# Mutating a minibinder against a Citrobacter AraC family protein

The target is an AraC family ligand binding domain-containing protein from unclassified Citrobacter.

Target sequence: MRILRDSDFFLSEQHALCLFSMNHQLMEDVHGHDFDEIVIVRNGSGFHIINDAVRFICQGDFFLVTTNDTHSYISTNNLSVINVLVRKVRNFHFLQSIDTLAGLMLRKTSSAE

Starting binder: SDEAREEFIAFLEELLEAAEEQYDEVEAEEKDGDPSEEEQEYLRRIIEQNSRMIDLLEEALRILREVRRR

Predicted complex (target, then binder):
């Protein structure tokens, strides 16, 4: 399994954030990262697999992929996404906000659907 | 969920504010800092990347705010 490295994406040590869009997100093999990633679906649809959990995704959906997660995309249909990459090793005041967001996006004991 | 969406919107708003502040700092350093030729090229690349990042943050916020109505 491949681990994507922050050194391949971030321009400098001064940047804690890196954003880019994928106009045609194709199917990707299972991979992880040494940084956190938040994905926003801009257009299209597909299936996102994170740690063996499959979810249908479409415009306006968003999800968090932490350094502890692996994920892939399958059966995409004109999928366009915005990727928000957050460097885990920097000590920024908004890192507490990421932990709070992760808790809201993850389920522990029950689903509220 | 609505709570997660609102928290994410607030998070992106904080990121946008931070990105705009950083853009202003780097732009000032390029103009006033007396950088070498190599440093000047590096600073220009950072400025370009920050500008693109700001644009994408604004688009992400528009998408999340629009879909919130559904």
């Amino acid at each position: 399994m491949r681990i994507l490295r922050d050194s391949d994406f971030f321009l400098s040590e001064q940047h804690a954030l890196c954003l880019f869009s994928m106009n045609h997100q194709l199917m990707e093999d299972v991979h992880g990262h040494d940084f956190d990633e938040i994905v926003i679906v801009r257009n299209g649809s597909g299936f996102h697999i994170i740690n063996d959990a499959v979810r249908f995704i479409c415009q306006g959906d968003f999800f968090l992929v932490t350094t502890n997660d692996t994920h892939s995309y399958i059966s995409t249909n004109n999928l366009s996404v915005i990727n928000v990459l957050v460097r885990k090793v920097r000590n920024f005041h908004f890192l507490q906000s990421i932990d709070t967001l992760a808790g809201l996006m993850l389920r522990k004991t029950s689903s509220a659907e | 969920s609505d709570e997660a969406r609102e928290e994410f919107i607030a998070f992106l708003e904080e990121l946008l504010e931070a990105a705009e502040e950083q853009y202003d700092e780097v732009e000032a350093e390029e103009k006033d800092g007396d950088p070498s030729e190599e440093e000047q090229e590096y600073l220009r690349r950072i400025i370009e990347q920050n500008s693109r990042m700001i644009d994408l943050l604004e688009e992400a916020l528009r998408i999340l705010r629009e879909v919130r109505r559904r």

Every structure here is computed, and every binding outcome is inferred from those structures, not measured.

## Round 1: p.Phe11Met/p.Gln49Phe/p.Glu59Phe

Q: Does predicted binding survive these binder mutations intact?

A: No, it weakens relative to the parent, the best design so far, which only an improvement replaces. Met11 loses target Ile38 but reaches Ser97, while Phe49 adds target His15 and Cys18. Phe59 still touches target Arg42 but cannot form glutamate's salt bridge, a plausible cost, though not an isolated one.

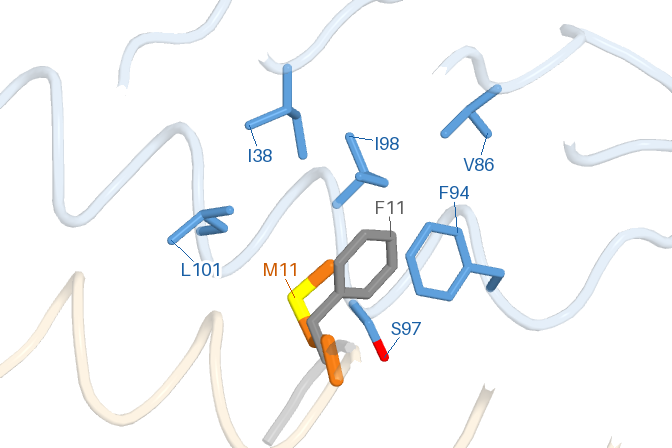
p.Phe11Met near target Ile38, Phe94 and Ile98, with the old side chain gray, the new orange and target residues blue. The close-ups each come from a single predicted structure, whose polar contacts are dashed; the text goes by what most predictions agree on, which may be fewer bonds.

## Round 2: p.Glu14Gly

Q: Is predicted binding stronger or weaker?

A: Neither; about equal. Binder Glu14, in the first helix, only grazes target Phe94 and Ser97, so glycine probably gives up little.

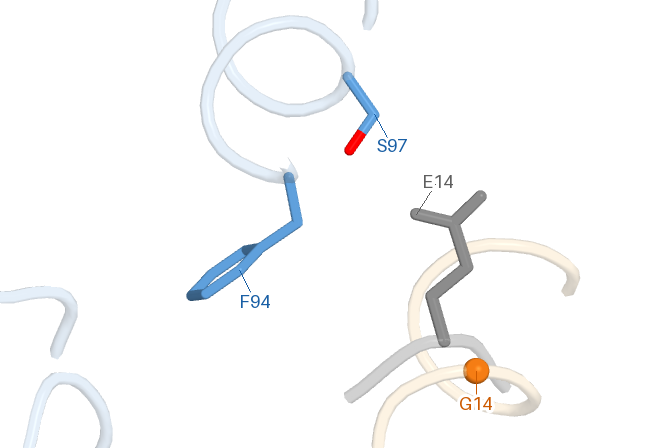
p.Glu14Gly beside target Phe94 and Ser97.

## Round 3: p.Ile46Leu

Q: Is modelled binding impaired?

A: No, it's preserved. In the second helix, the similarly hydrophobic leucine keeps target Leu11 and adds His15, without evident benefit.

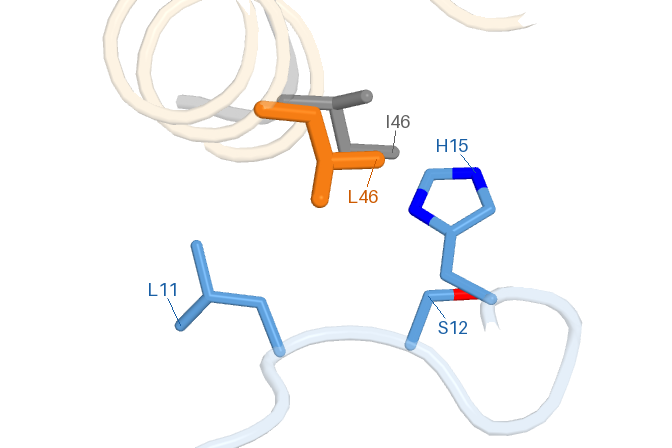
p.Ile46Leu with target Leu11, Ser12 and His15.

## Round 4: p.Glu7Asp/p.Phe8Tyr/p.Ile63Trp

Q: Is this variant predicted to bind more tightly or loosely than the parent?

A: Far more loosely, with no reliable pose. In the parent, Glu7 lies against target Leu101 and Leu104, Phe8 against Ile38, Ile40, Phe62 and Leu101, and Ile63 against Arg42. A hydroxyl among hydrophobic residues, a shortened acid or a bulky tryptophan could each be responsible.

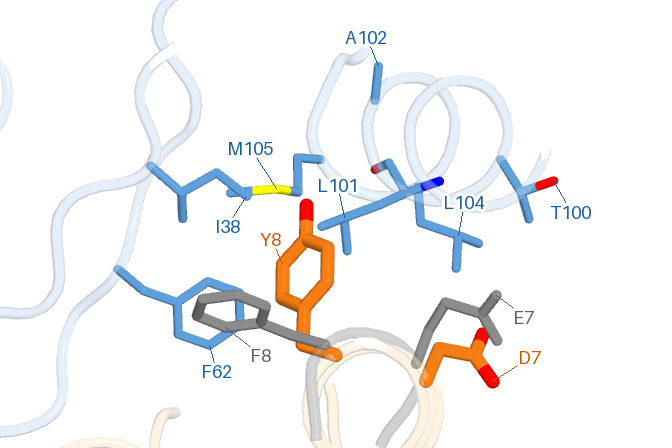
p.Phe8Tyr/p.Glu7Asp laid onto the parent's pose, near target Ile38, Phe62, Leu101 and Leu104.

## Round 5: p.Phe11Met/p.Leu12Met

Q: Is predicted binding lost?

A: No, it holds. Met11 trades target Phe94 for Ser97 while keeping Ile38, Ile98 and Leu101; Met12 merely brushes target Ile40 and Val84. A flexible hydrophobic chain seems an adequate substitute for the ring.

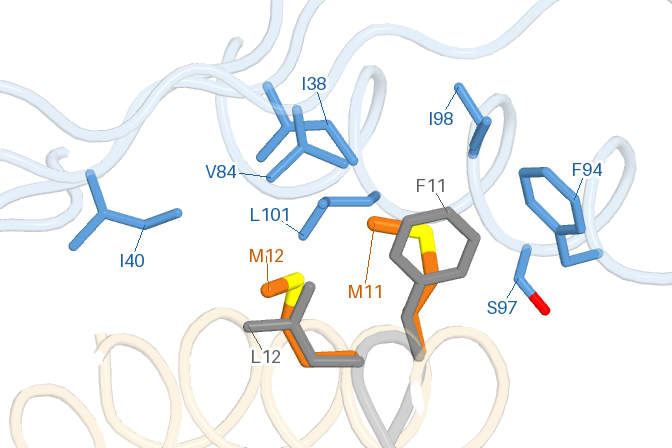
p.Phe11Met/p.Leu12Met among target Ile38, Ile40, Val84 and Leu101.

## Round 6: p.Ile46Leu/p.Asn50Gln

Q: Does modelled binding come through intact?

A: Yes, intact. Leu46 again touches target Leu11 and His15. Binder Asn50 has no lasting contact, and the longer glutamine only just reaches that histidine.

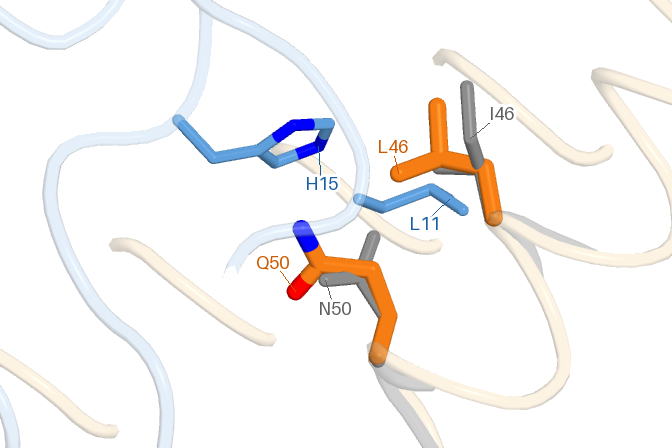
p.Ile46Leu/p.Asn50Gln near target Leu11 and His15, with the parent laid onto the new pose.

## Round 7: p.Arg45Ser

Q: Which word fits the predicted binding: stronger or weaker?

A: Neither. Both side chains only skim target Leu11, so the positive charge appears dispensable.

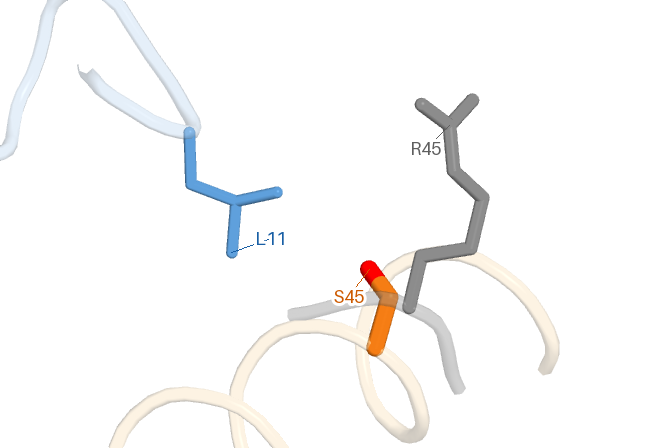
p.Arg45Ser beside target Leu11.

## Round 8: p.Arg5Lys

Q: Does this mutation impair computed binding?

A: No, it's preserved. Lysine still rests on target Phe62 but loses arginine's hydrogen bond to the Gly60 backbone, which apparently matters little here.

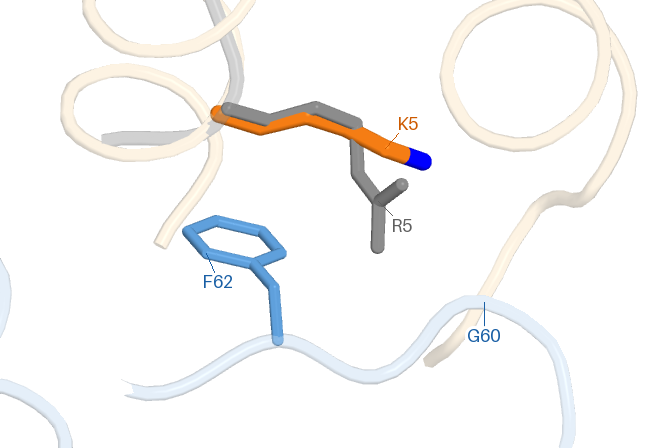
p.Arg5Lys with target Gly60 and Phe62.

## Round 9: p.Asn50Thr

Q: Is this a tighter or looser predicted binder than the parent?

A: Neither; they about match. Threonine, like asparagine, makes no persistent contact with the target.

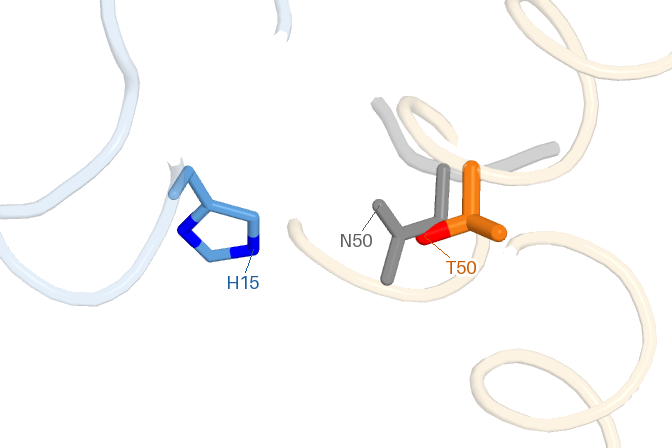
p.Asn50Thr near target His15.

## Round 10: p.Gln22Thr/p.Leu57Ile

Q: Is binding expected to be lost?

A: No, it's retained. Thr22 gives up a faint contact with target His15, while Ile57 covers target Leu19 as leucine does, suggesting that branching matters little there.

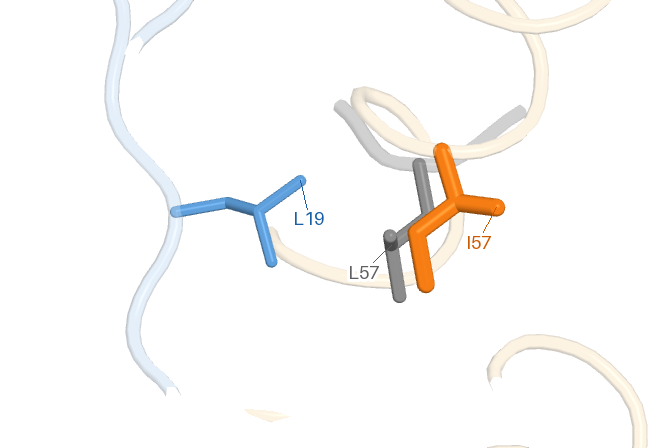
p.Leu57Ile against target Leu19.

## Round 11: p.Glu14His/p.Leu57Ile/p.Glu59Leu

Q: Does predicted binding survive intact?

A: No, it weakens. His14 hardly touches target Ser97, and Ile57 keeps target Leu19. Leu59 contacts target Arg42 and Ile82 but forfeits the salt bridge. As in round 1, losing that charge is the likely cause, although it is never tested alone.

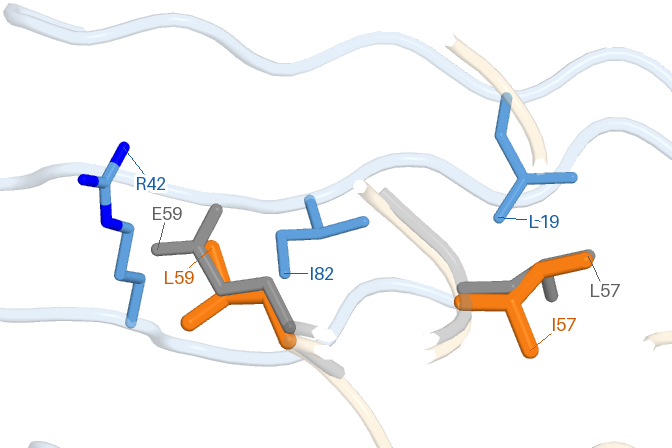
p.Glu59Leu/p.Leu57Ile with target Leu19, Arg42 and Ile82.

## Round 12: p.Gln49Arg/p.Leu57Val

Q: Stronger or weaker binding in the model?

A: About equal. Arg49 inherits glutamine's contact with target Leu11, and the smaller Val57 still reaches target Leu19.

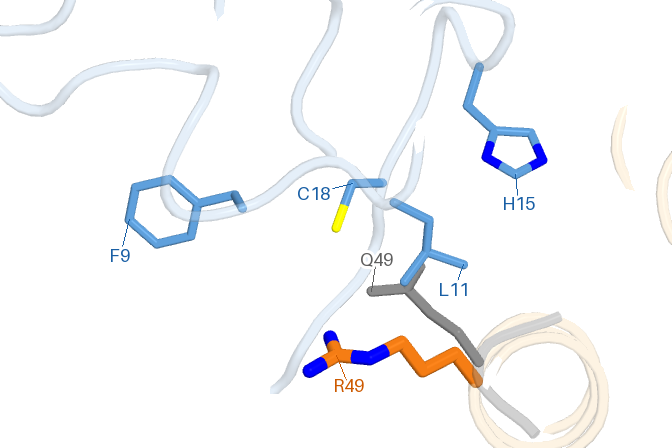
p.Gln49Arg near target Phe9, Leu11, His15 and Cys18.

## Round 13: p.Ala4Thr/p.Phe11Lys

Q: Is predicted binding impaired?

A: No, it's preserved, but the pose shifts. Thr4 keeps target Phe62 and loses Leu104. Lys11 abandons phenylalanine's hydrophobic contacts, as might be expected of a charged residue. Binder Gln22 now meets target Leu95, and binder Val26 and Glu29 meet target Ile98, perhaps compensating.

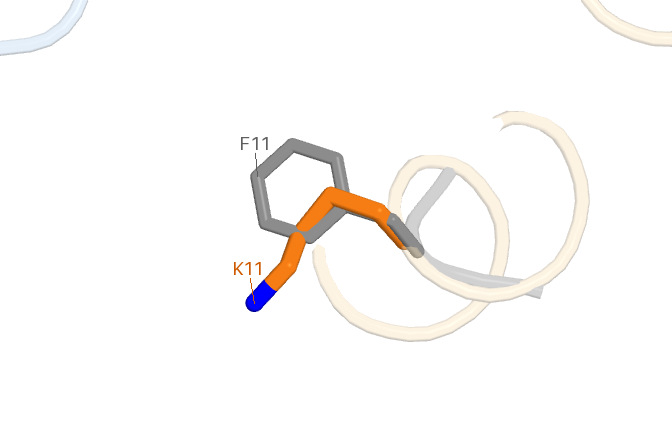
p.Phe11Lys, with the parent laid onto the new pose and no target residue close enough to draw.

## Round 14: p.Leu15Ala

Q: Does the model make this variant tighter or looser than the parent?

A: Tighter, and it becomes the new parent. Leu15 presses on target Leu17 and Phe94, which alanine scarcely touches. Meanwhile binder Phe11 gains target Leu17, and binder Ile63 gains target Ile40. Removing bulk may let the helices settle better, though the contacts alone do not establish this.

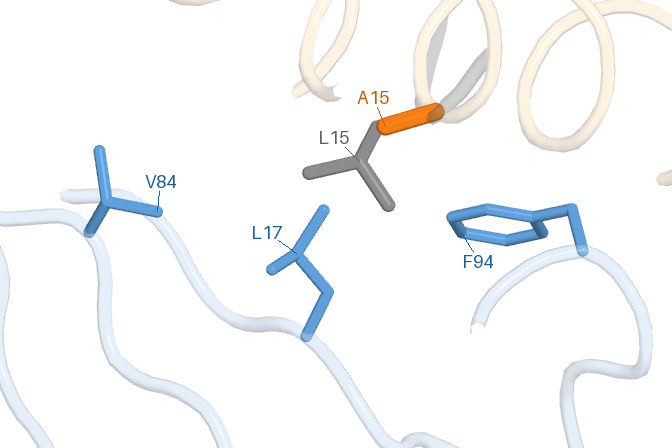
p.Leu15Ala with target Leu17, Val84 and Phe94.

## Round 15: p.Arg5Tyr/p.Phe8Leu/p.Met53Asn

Q: Is predicted binding lost?

A: No, it's gained, and all three mutations carry forward. Tyr5 keeps target Phe62 and restores the Gly60 backbone hydrogen bond that lapsed in round 14. Leu8 stays on target Ile38 and Phe62, exchanging Ile40 for Leu101. Asn53 retains methionine's contact with target Leu19 and adds hydrogen bonds to the Leu17 and Leu19 backbone. An amide suits exposed strand backbone, but no single mutation can take the credit.

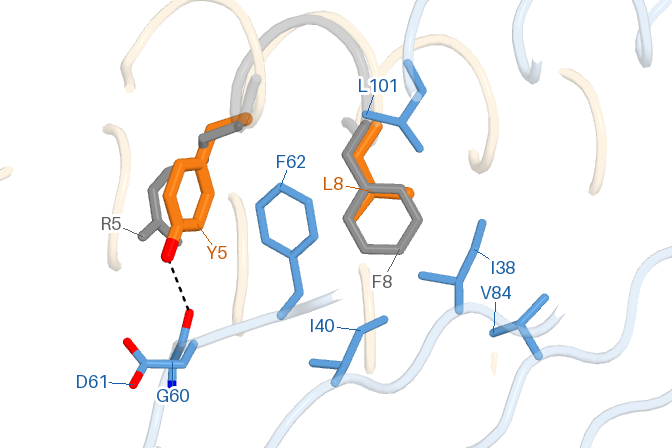
p.Phe8Leu/p.Arg5Tyr among target Ile38, Gly60, Phe62 and Leu101.

## Round 16: p.Gln49Arg

Q: Does computed binding survive intact?

A: Yes, about unchanged. Arginine swaps glutamine's contact with target His15 for a hydrogen bond to the target Phe9 backbone, seemingly an even trade.

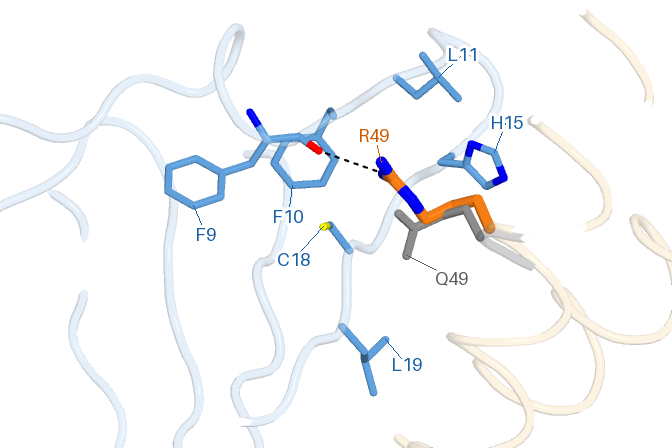
p.Gln49Arg near target Phe9, Leu11 and His15.

## Round 17: p.Leu12Val

Q: Is binding predicted to be stronger or weaker?

A: Neither. Valine loses leucine's marginal contact with target Ile40, which binder Leu8 picks up.

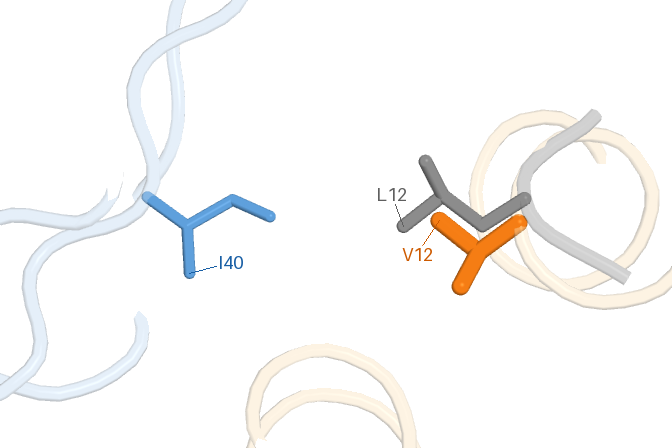
p.Leu12Val near target Ile40.

## Round 18: p.Ala4Arg/p.Gln49Phe

Q: Is modelled binding impaired?

A: Not at all; it's enhanced, and both mutations enter the parent. Where alanine only grazes the target, the longer Arg4 lies against Phe62 and Lys108. Phe49 extends from target His15 to Leu11 and Cys18, a largely nonpolar patch that suits a ring. Either mutation may drive the gain. Phe49 makes these same contacts in round 1, where its companions may mask a benefit.

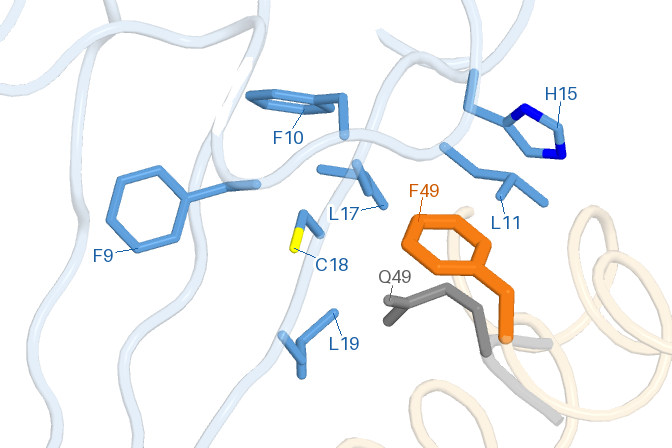
p.Gln49Phe with target Leu11, His15 and Cys18.

## Round 19: p.Leu64Met

Q: Is this variant a tighter or looser predicted binder than the parent?

A: Neither; expected affinity about matches, so the parent stays. Methionine keeps target Ile40 and adds Gly60, to little apparent effect.

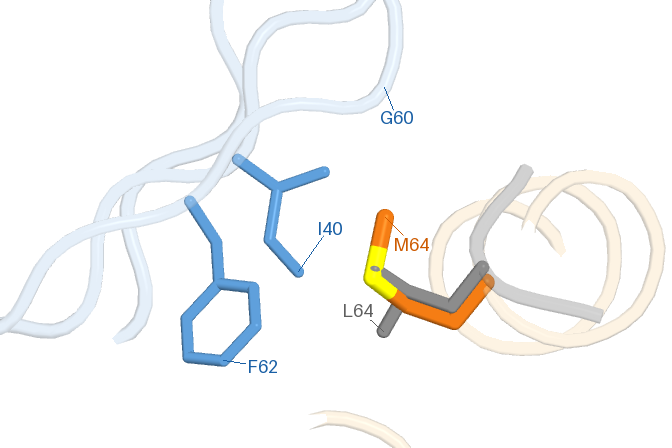
p.Leu64Met with target Ile40, Gly60 and Phe62.

## The final design

The best design comes from round 18 and carries p.Ala4Arg/p.Arg5Tyr/p.Phe8Leu/p.Leu15Ala/p.Gln49Phe/p.Met53Asn. It is predicted to bind far better than the starting design, with a confidently modelled interface.

Final binder: SDERYEELIAFLEEALEAAEEQYDEVEAEEKDGDPSEEEQEYLRRIIEFNSRNIDLLEEALRILREVRRR

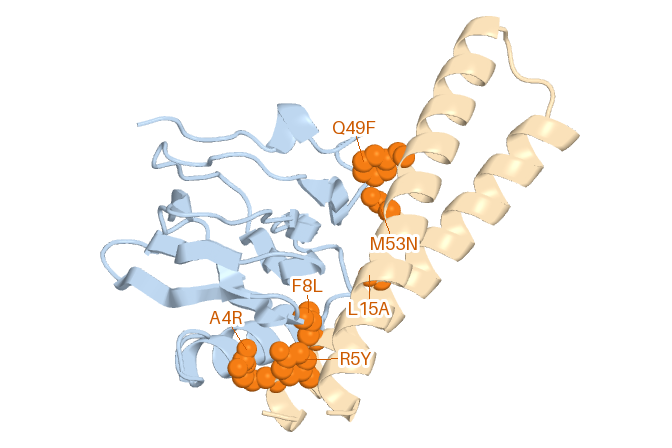
The whole final complex, with the target pale blue, the binder pale orange and side chains that differ from the start as orange spheres.

## What this target wants

On the binder's first helix, the predictions favor hydrophobic residues at 8 and 11, facing the target surface around Ile38, Phe62, Ile98 and Leu101. They favor small alanine over leucine at 15, the only improvement traced to one mutation. Arg4 and Tyr5 lie against target Phe62, with the tyrosine also bonding to the Gly60 backbone.

On the second helix, they favor designs with an aromatic at 49 over target Leu11, His15 and Cys18, an amide at 53 for the target Leu19 backbone, and glutamate at 59 for target Arg42. Aliphatic residues at binder 46, 56, 57 and 64 complete the packing, while 12, 14, 45 and 50 tolerate the substitutions tried.

The predictions argue against hydrophobic replacements for binder Glu59 and against combining Asp7, Tyr8 and Trp63. Lysine at binder 11 calls for caution, since it accompanies a shifted pose. Extra contacts alone often bring no predicted gain.